# Mutational analysis of a minibinder against a nucleotidyltransferase-like protein

The target was a nucleotidyltransferase-like protein from Marinimicrobium.

Target sequence: MTNNDLDRLSAHLANRFPELEICALIGSRARGDAHPDSDWDFAIQWVKAPNDTWSTLTQTETLRLDLANWLSVPAEAIDLVELPTAGLAMRAAVAEEGLPLITRLPWFHFLSRTWRDLEEHYWNDVYAA

Starting binder sequence: MRRNEIYRDPRMVVREMEEAYVVYYRLPGEKRVDEEFFPKVGENGSSSRDAAVRAAKEFVAAQ

Here is the predicted structure of the unmutated complex.
């Protein structure tokens, strides 16, 4: 995927999914070592409405189908990682390798908090003795 | 080394982000790492890095 293609996808997502506050391409496609049959992996985060986890599930499925259509791939080829439930290792991979398609304030807060948590983990390993 | 790390010592690390520099540090006696943001000056990038590191050192020394 070219940088021009990424810009077009970013504009598409911003228009179709105003509640999507983080979306980043991750995995082999972001690293540039994908095979033609590799999945399309995205890290995502929705603006959370109070007490409405049901609409989050619906939003994620709708996004998956929209991305599959945009990329001309089967829906099964789209793999979405929801950042609020991701472990530190996954968050670190997203922060290190992710190509952001939405670069608003929530993305920068995610990076900052992930780097903070990694430093805390590193500090505890180095000084645990 | 992580791509955006511009300074590190035993008390802190400074990382460069798109709109700010962030210092990560630990308060005496605490296990948590805290953060403080230093907004970028919209001018010379290298002067901004040096200024951010100096400000971070002064901030951490005052904690």
């Amino acid at each position: 995927m070219t940088n021009n293609d990424l810009d077009r996808l970013s504009a598409h997502l911003a228009n179709r999914f105003p509640e999507l506050e983080i979306c980043a391409l991750i995995g082999s496609r972001a690293r540039g070592d994908a095979h033609p049959d590799s999945d399309w992996d995205f890290a995502i985060q929705w603006v959370k409405a109070p007490n409405d986890t049901w609409s989050t599930l619906t939003q994620t499925e709708t996004l998956r189908l929209d991305l599959a259509n945009w990329l001309s791939v089967p829906a099964e080829a789209i793999d979405l990682v929801e950042l609020p439930t991701a472990g530190l290792a996954m968050r670190a991979a997203v922060a290190e390798e992710g190509l952001p398609l939405i670069t608003r304030l929530p993305w920068f807060h995610f990076l900052s908090r992930t780097w903070r948590d990694l430093e805390e983990h590193y500090w505890n390993d180095v000084y645990a003795a | 080394m992580r791509r955006n790390e511009i300074y590190r010592d035993p008390r802190m690390v400074v990382r460069e982000m798109e709109e700010a520099y962030v210092v990560y540090y630990r308060l005496p006696g605490e296990k948590r790492v805290d953060e403080e943001f230093f907004p970028k000056v919209g001018e010379n990038g290298s002067s901004s890095r040096d200024a951010a590191v100096r400000a971070a050192k002064e901030f951490v020394a005052a904690q």

All structures and binding effects described here were computed, and experiments would be needed to confirm them.

## The binder's sheet and helix

The first mutant carried Y to L at position 24, in the binder's third strand, and predicted affinity increased. The tyrosine had lain against target W115, R116 and E119 and hydrogen-bonded to the backbone of target S112. Leucine kept only the W115 and R116 contacts, and binder R15 lost a salt bridge to target E119. A compact nonpolar side chain may have fitted beside the tryptophan well enough to outweigh these losses. This mutant became the parent sequence.

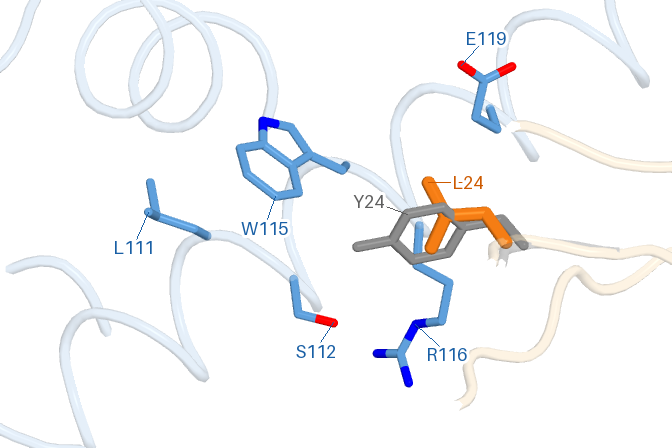
Y to L at position 24, with the old side chain gray, the new one orange, and target L111, S112, W115, R116 and E119 blue. These views use one predicted model apiece and draw its polar contacts as dashes; only those that persist from model to model count as bonds in the text.

Combining M to I at position 17 with L to K at position 24 was strongly disfavored by the calculation. Binder M17, in a loop, had covered a hydrophobic patch formed by target F108, L111 and W115, while L24 had met target W115 and R116. The mutant could not be placed reliably on the target and was discarded. Either a shorter reach at 17 or a charge at 24 could have been responsible.

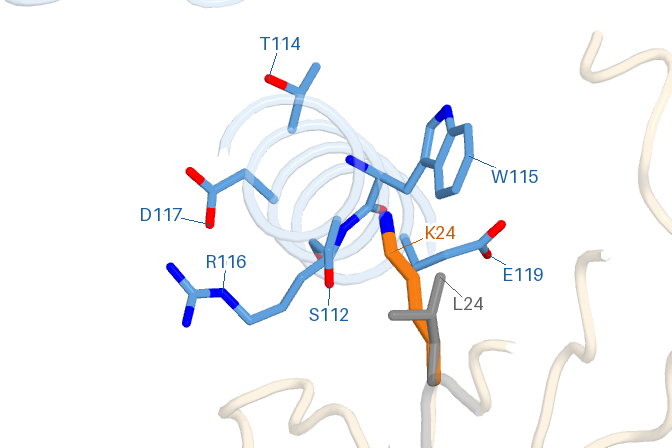
L to K at position 24, overlaid on the parent's pose, near target S112, W115, R116 and E119.

With A to S at position 62, in the binder's helix, predicted affinity was essentially unchanged. Neither residue made a lasting contact with the target, so the added hydroxyl presumably had nothing to offer the interface. Alanine was retained.

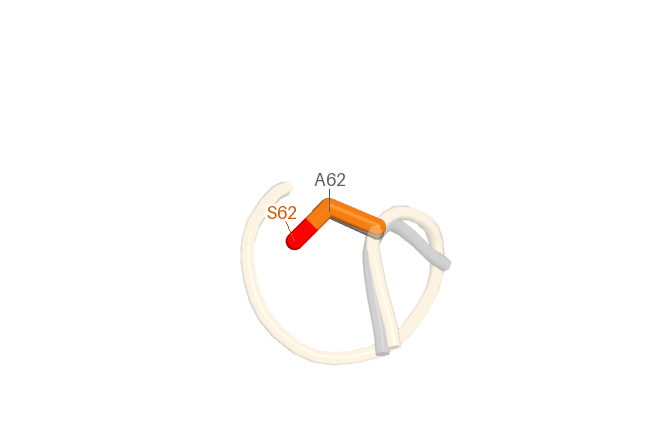
A to S at position 62, with no target residue near enough to be drawn.

A mutant with V to Y at position 13 and M to Y at position 17 was predicted to bind far worse and was set aside. Binder V13, in the second strand, had only grazed target E119, whereas M17 had rested on target F108, L111 and W115. No dependable binding mode emerged. One or both aromatic rings may have been too bulky, but their effects were not separated.

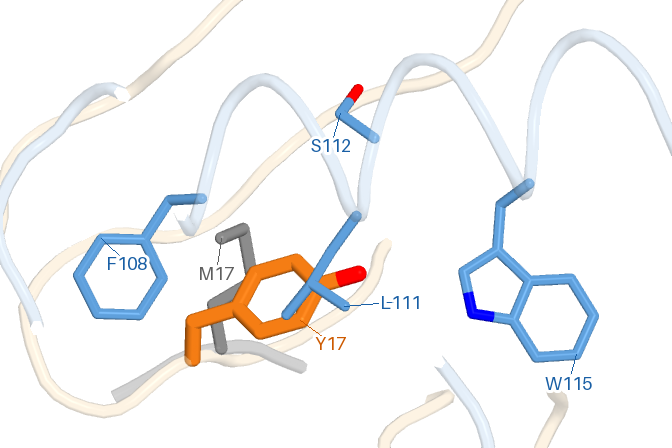
M to Y at position 17, beside target F108, L111, S112 and W115.

## The fourth strand and its preceding loop

The modelled interface improved greatly with V to W at position 33, in the fourth strand. Valine had contacted target R116, E119 and E120. Tryptophan gave up R116, kept both glutamates, reached target W123 and formed a backbone hydrogen bond to E120. Its broad ring probably covered this stretch of helix more fully.

Nearby contacts shifted too. Binder V22 met target S112, binder K31 met target W123, and binder E35 formed a salt bridge with target R116, while binder N4 and M17 loosened from target W115 and L111, respectively. The mutation was carried forward.

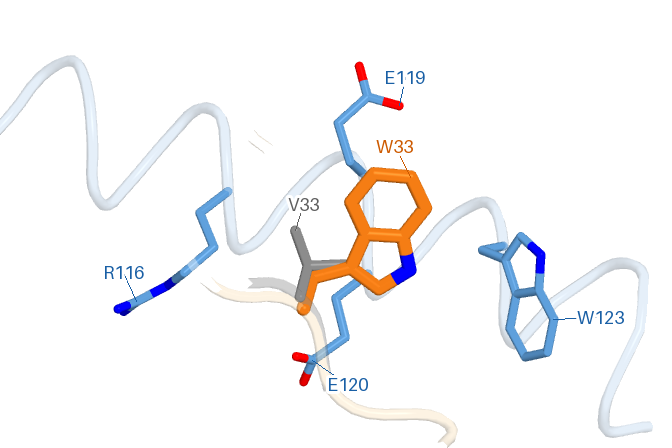
V to W at position 33, with target R116, E119, E120 and W123.

For K to A at position 31, in the preceding loop, the predicted effect was positive. Alanine preserved the lysine's contact with target W123, although a backbone hydrogen bond to target N124 disappeared. The contacts did not explain the gain; possibly a methyl group sufficed here and avoided the cost of immobilizing a long, charged side chain. A31 joined the parent sequence.

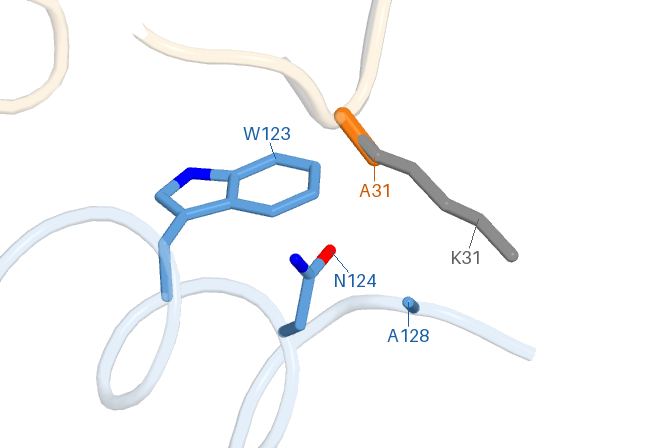
K to A at position 31, near target W123, N124 and A128.

Two fourth-strand mutations, D to Y at position 34 and E to F at position 35, together had a neutral predicted effect and were not kept. Position 34 only brushed target R116 with either residue. Phenylalanine retained the glutamate's contacts with target S112, R113 and R116 but not its salt bridge to R116, and binder F37 moved off target S112. Added nonpolar surface may have roughly offset these losses.

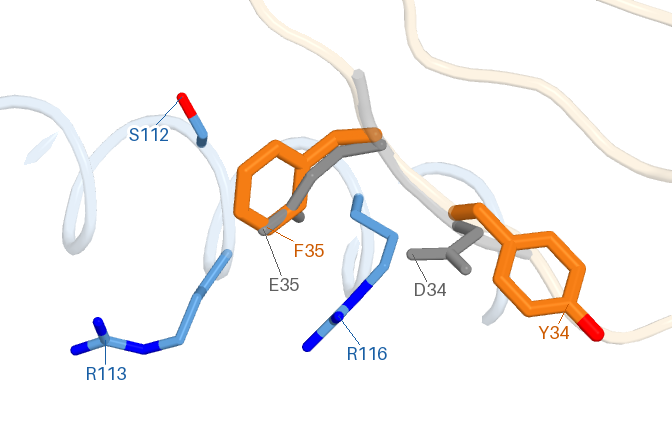
D to Y at position 34 and E to F at position 35, with target S112, R113 and R116.

## Opposite target W115 and E119

Predicted affinity decreased sharply with V to H at position 13. In the parent, this valine sat against target E119; with histidine, the complex could not be modelled with confidence. As in the earlier mutant containing Y13, a ring may have been too large for the space, although histidine's polarity could also have mattered. The parent sequence was unchanged.

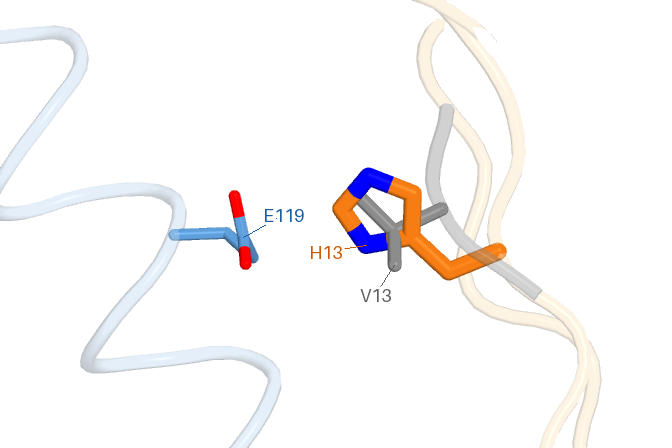
V to H at position 13, opposite target E119.

Introduced alone, L to K at position 24 had a strongly negative predicted effect and was rejected. Leucine had nestled among target W115, R116 and E119, whereas the lysine mutant had no well-defined placement. Partly burying a positive charge next to R116 was probably costly, even with E119 nearby. This mutation could therefore have accounted for the earlier result with I17 and K24.

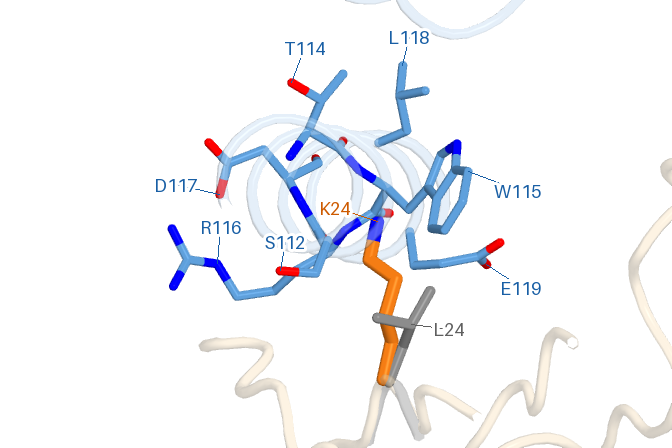
L to K at position 24, superimposed on the parent's pose, with target S112, W115, R116, L118 and E119.

The calculation favored the combination of N to G at position 4 and V to A at position 13. Glycine, in the N-terminal loop, lost the asparagine's marginal contact with target W115, and alanine only skimmed target E119, where valine had made firmer contact. The gains appeared at binder R3, which settled against target E96, formed a backbone hydrogen bond with it, and bonded to the backbone of target A95. A more flexible loop or less crowding at position 13 may have allowed this. Neither mutation was tested alone, and both entered the parent sequence.

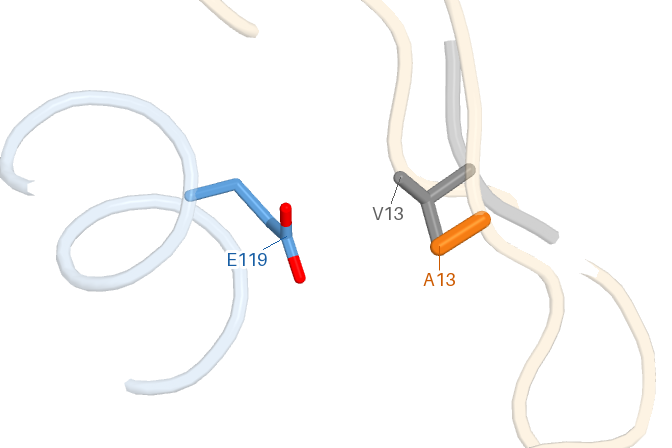
V to A at position 13, beside target E119.

## Around target E96

The modelled interface deteriorated markedly with R to T at position 3, in the N-terminal loop. Arginine had hydrogen-bonded to the backbone of target A95 and G98, made a backbone hydrogen bond to target E96, and leaned on E96 and W115. Threonine, probably too short to span this site, kept only a glancing contact with E96. Binder R15 also lost its salt bridge to E96, and although binder F37 gained contact with target F108, the mutant was dropped.

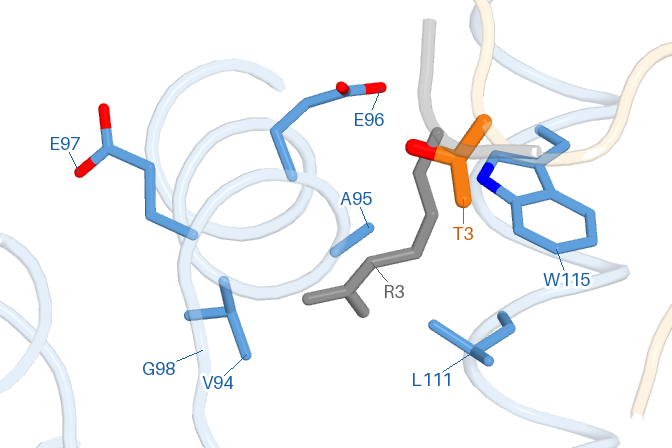
R to T at position 3, with target A95, E96, G98 and W115.

The mutant with R to Q at position 3 was also predicted to bind much worse and was not retained. Glutamine touched target A95, E96 and W115 lightly but reproduced none of the hydrogen bonds. Binder R15 switched its salt bridge from target E96 to E119, and binder F37 again met target F108. A fairly long, neutral amide apparently could not replace the charged guanidinium group.

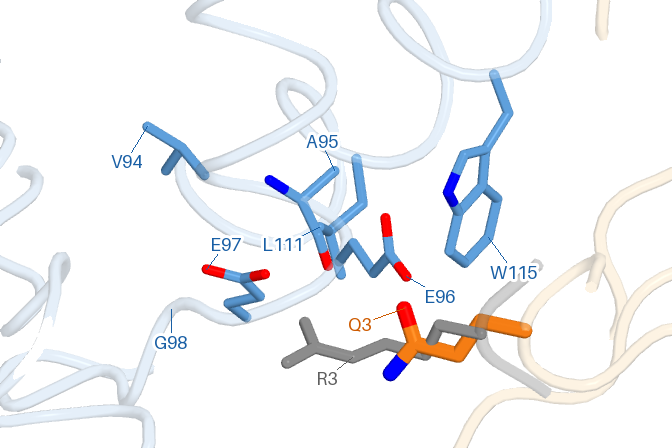
R to Q at position 3, near target A95, E96, G98 and W115.

Pairing R to H at position 15 with E to D at position 30 greatly decreased predicted affinity. In the second strand, histidine remained against target W115 but lacked the arginine's salt bridge to target E96. Loop position 30 lost a faint contact with target W123. Binder R3 left target W115, while binder R2 and E35 gained contacts with target L118 and R113, respectively. The missing salt bridge seemed the likelier cause, although it was not isolated. Neither mutation was kept.

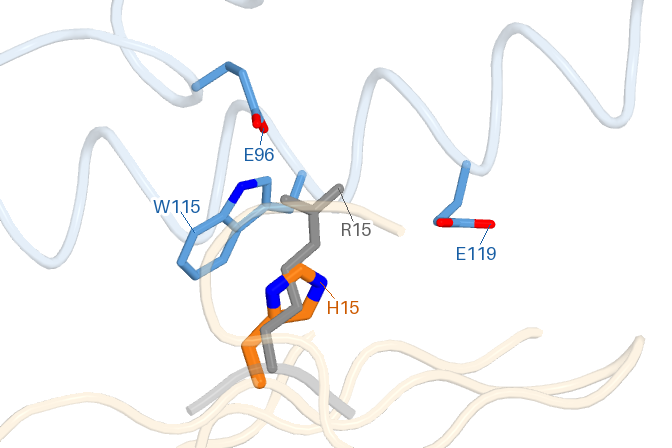
R to H at position 15, with target E96, W115 and E119.

For R to V at position 3, the predicted effect was strongly negative. Valine rested on target E96 without any of the arginine's hydrogen bonds, and binder R15 again turned from target E96 to E119. New contacts of binder E35 with target R113 and binder F37 with target F108 did not compensate. Every replacement of R3 thus also broke the R15 bridge to E96, suggesting that the two arginines worked together. R3 was retained.

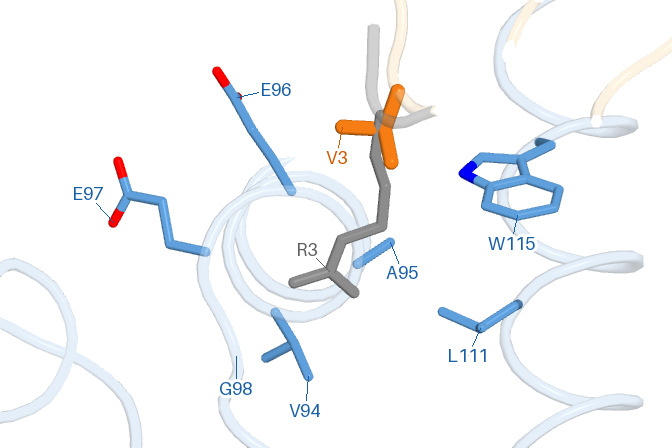
R to V at position 3, beside target A95, E96, G98 and W115.

## Along the target helix from S112 to W123

With F to N at position 37, in the fourth strand, the binder was predicted to bind about as well as before. The ring's contact with target S112 gave way to a hydrogen bond to the same serine, apparently an even exchange. The parent sequence kept phenylalanine.

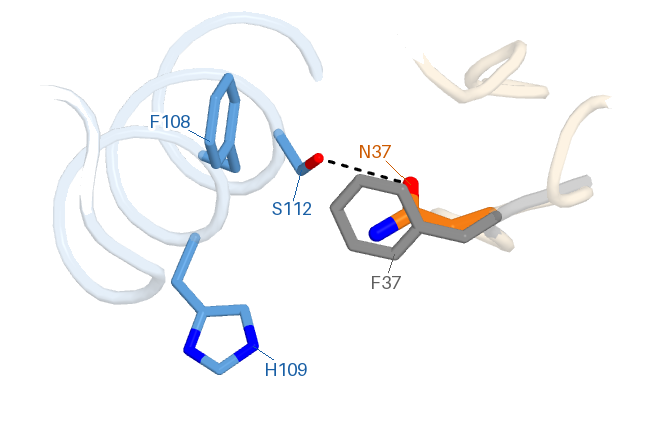
F to N at position 37, with target F108, H109 and S112.

The mutation L to N at position 24 was heavily disfavored by the calculation and was discarded. Asparagine contacted target W115 and R116 and hydrogen-bonded to the backbone of target S112, but lost the leucine's contact with target E119. Binder R2 gained a salt bridge to E119, and binder R3 came away from W115. Tyrosine had also bonded to S112 and also fallen short of leucine, suggesting that nonpolar fit mattered more here than that bond.

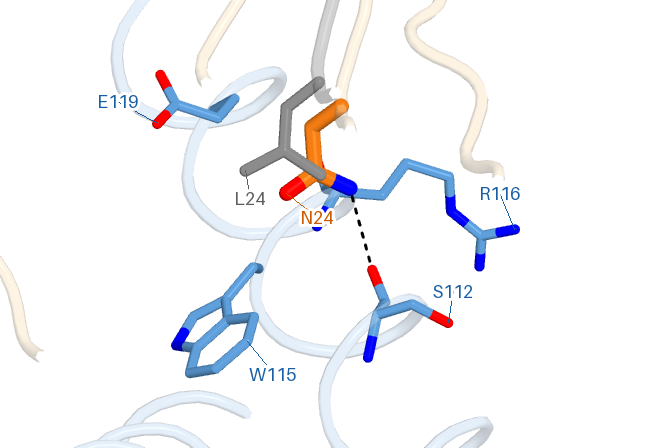
L to N at position 24, among target S112, W115, R116 and E119.

After W to K at position 33, the modelled interface deteriorated severely. Tryptophan had spanned target E119, E120 and W123, but the lysine mutant yielded no reliable complex. Although the two glutamates might have attracted a positive charge, the site seemed to prefer a broad nonpolar surface. W33 stayed.

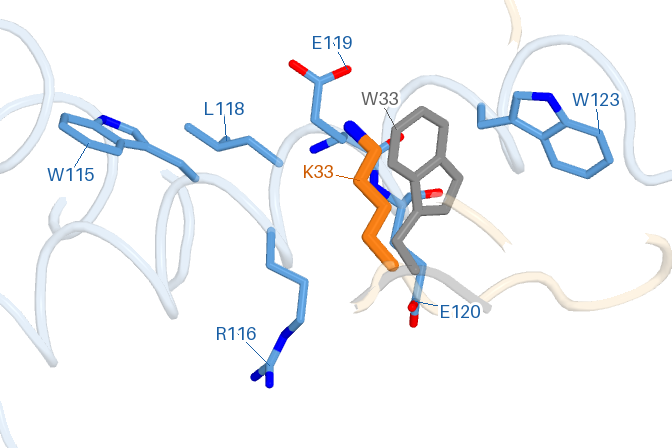
W to K at position 33, overlaid on the parent's pose, near target R116, E119, E120 and W123.

A mutant carrying P to E at position 10 and R to V at position 15 showed a large decrease in predicted affinity and was rejected. Loop position 10 remained at the edge of target W123. Valine, like histidine before it, kept the contact with target W115 without the salt bridge to target E96. Binder R3 lost its hold on target A95 and E96, while binder R2 engaged target W115 and E119 and binder E35 met target R113. This again suggested coupling between R15 and R3, although removing the rigid proline may have contributed.

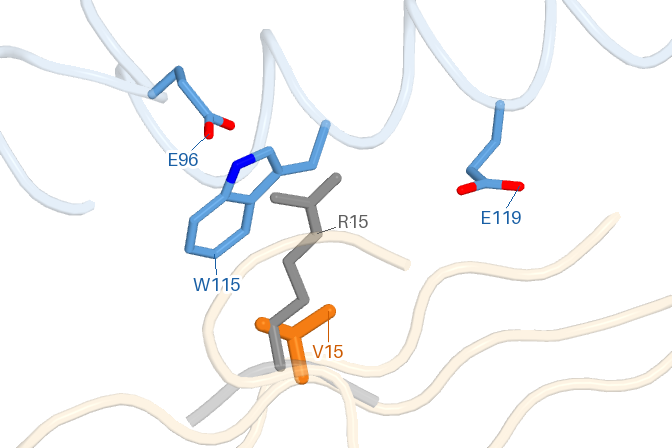
R to V at position 15, with target E96, W115 and E119.

## The interface as a whole

The best design combined N to G at position 4, V to A at position 13, Y to L at position 24, K to A at position 31 and V to W at position 33. It was predicted to bind far better than the starting binder, with a confidently modelled interface.

Final binder sequence: MRRGEIYRDPRMAVREMEEAYVVLYRLPGEARWDEEFFPKVGENGSSSRDAAVRAAKEFVAAQ

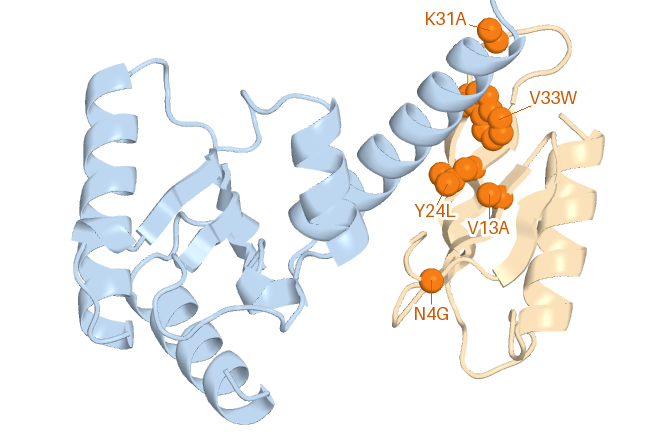
The final complex, with the target pale blue, the binder pale orange and the mutated side chains shown as orange spheres.

The predictions favored nonpolar coverage of the target helix, with a compact leucine at binder position 24 against target W115, R116 and E119, and a large tryptophan at 33 extending to target W123. They also favored arginine at 3, bonded to the target backbone around E96, and probably arginine at 15 to pair with that glutamate. Binder M17 covered the target's F108 patch, but like R15 it was never mutated alone. Alanine was preferred at 31, as was the pair of small residues G4 and A13, while the mutations tried at 34, 35, 37 and 62 made little difference. The calculations argued against replacing R3, placing a ring at 13, using lysine or asparagine at 24, or putting lysine at 33, even where a new hydrogen bond or a nearby opposite charge was available.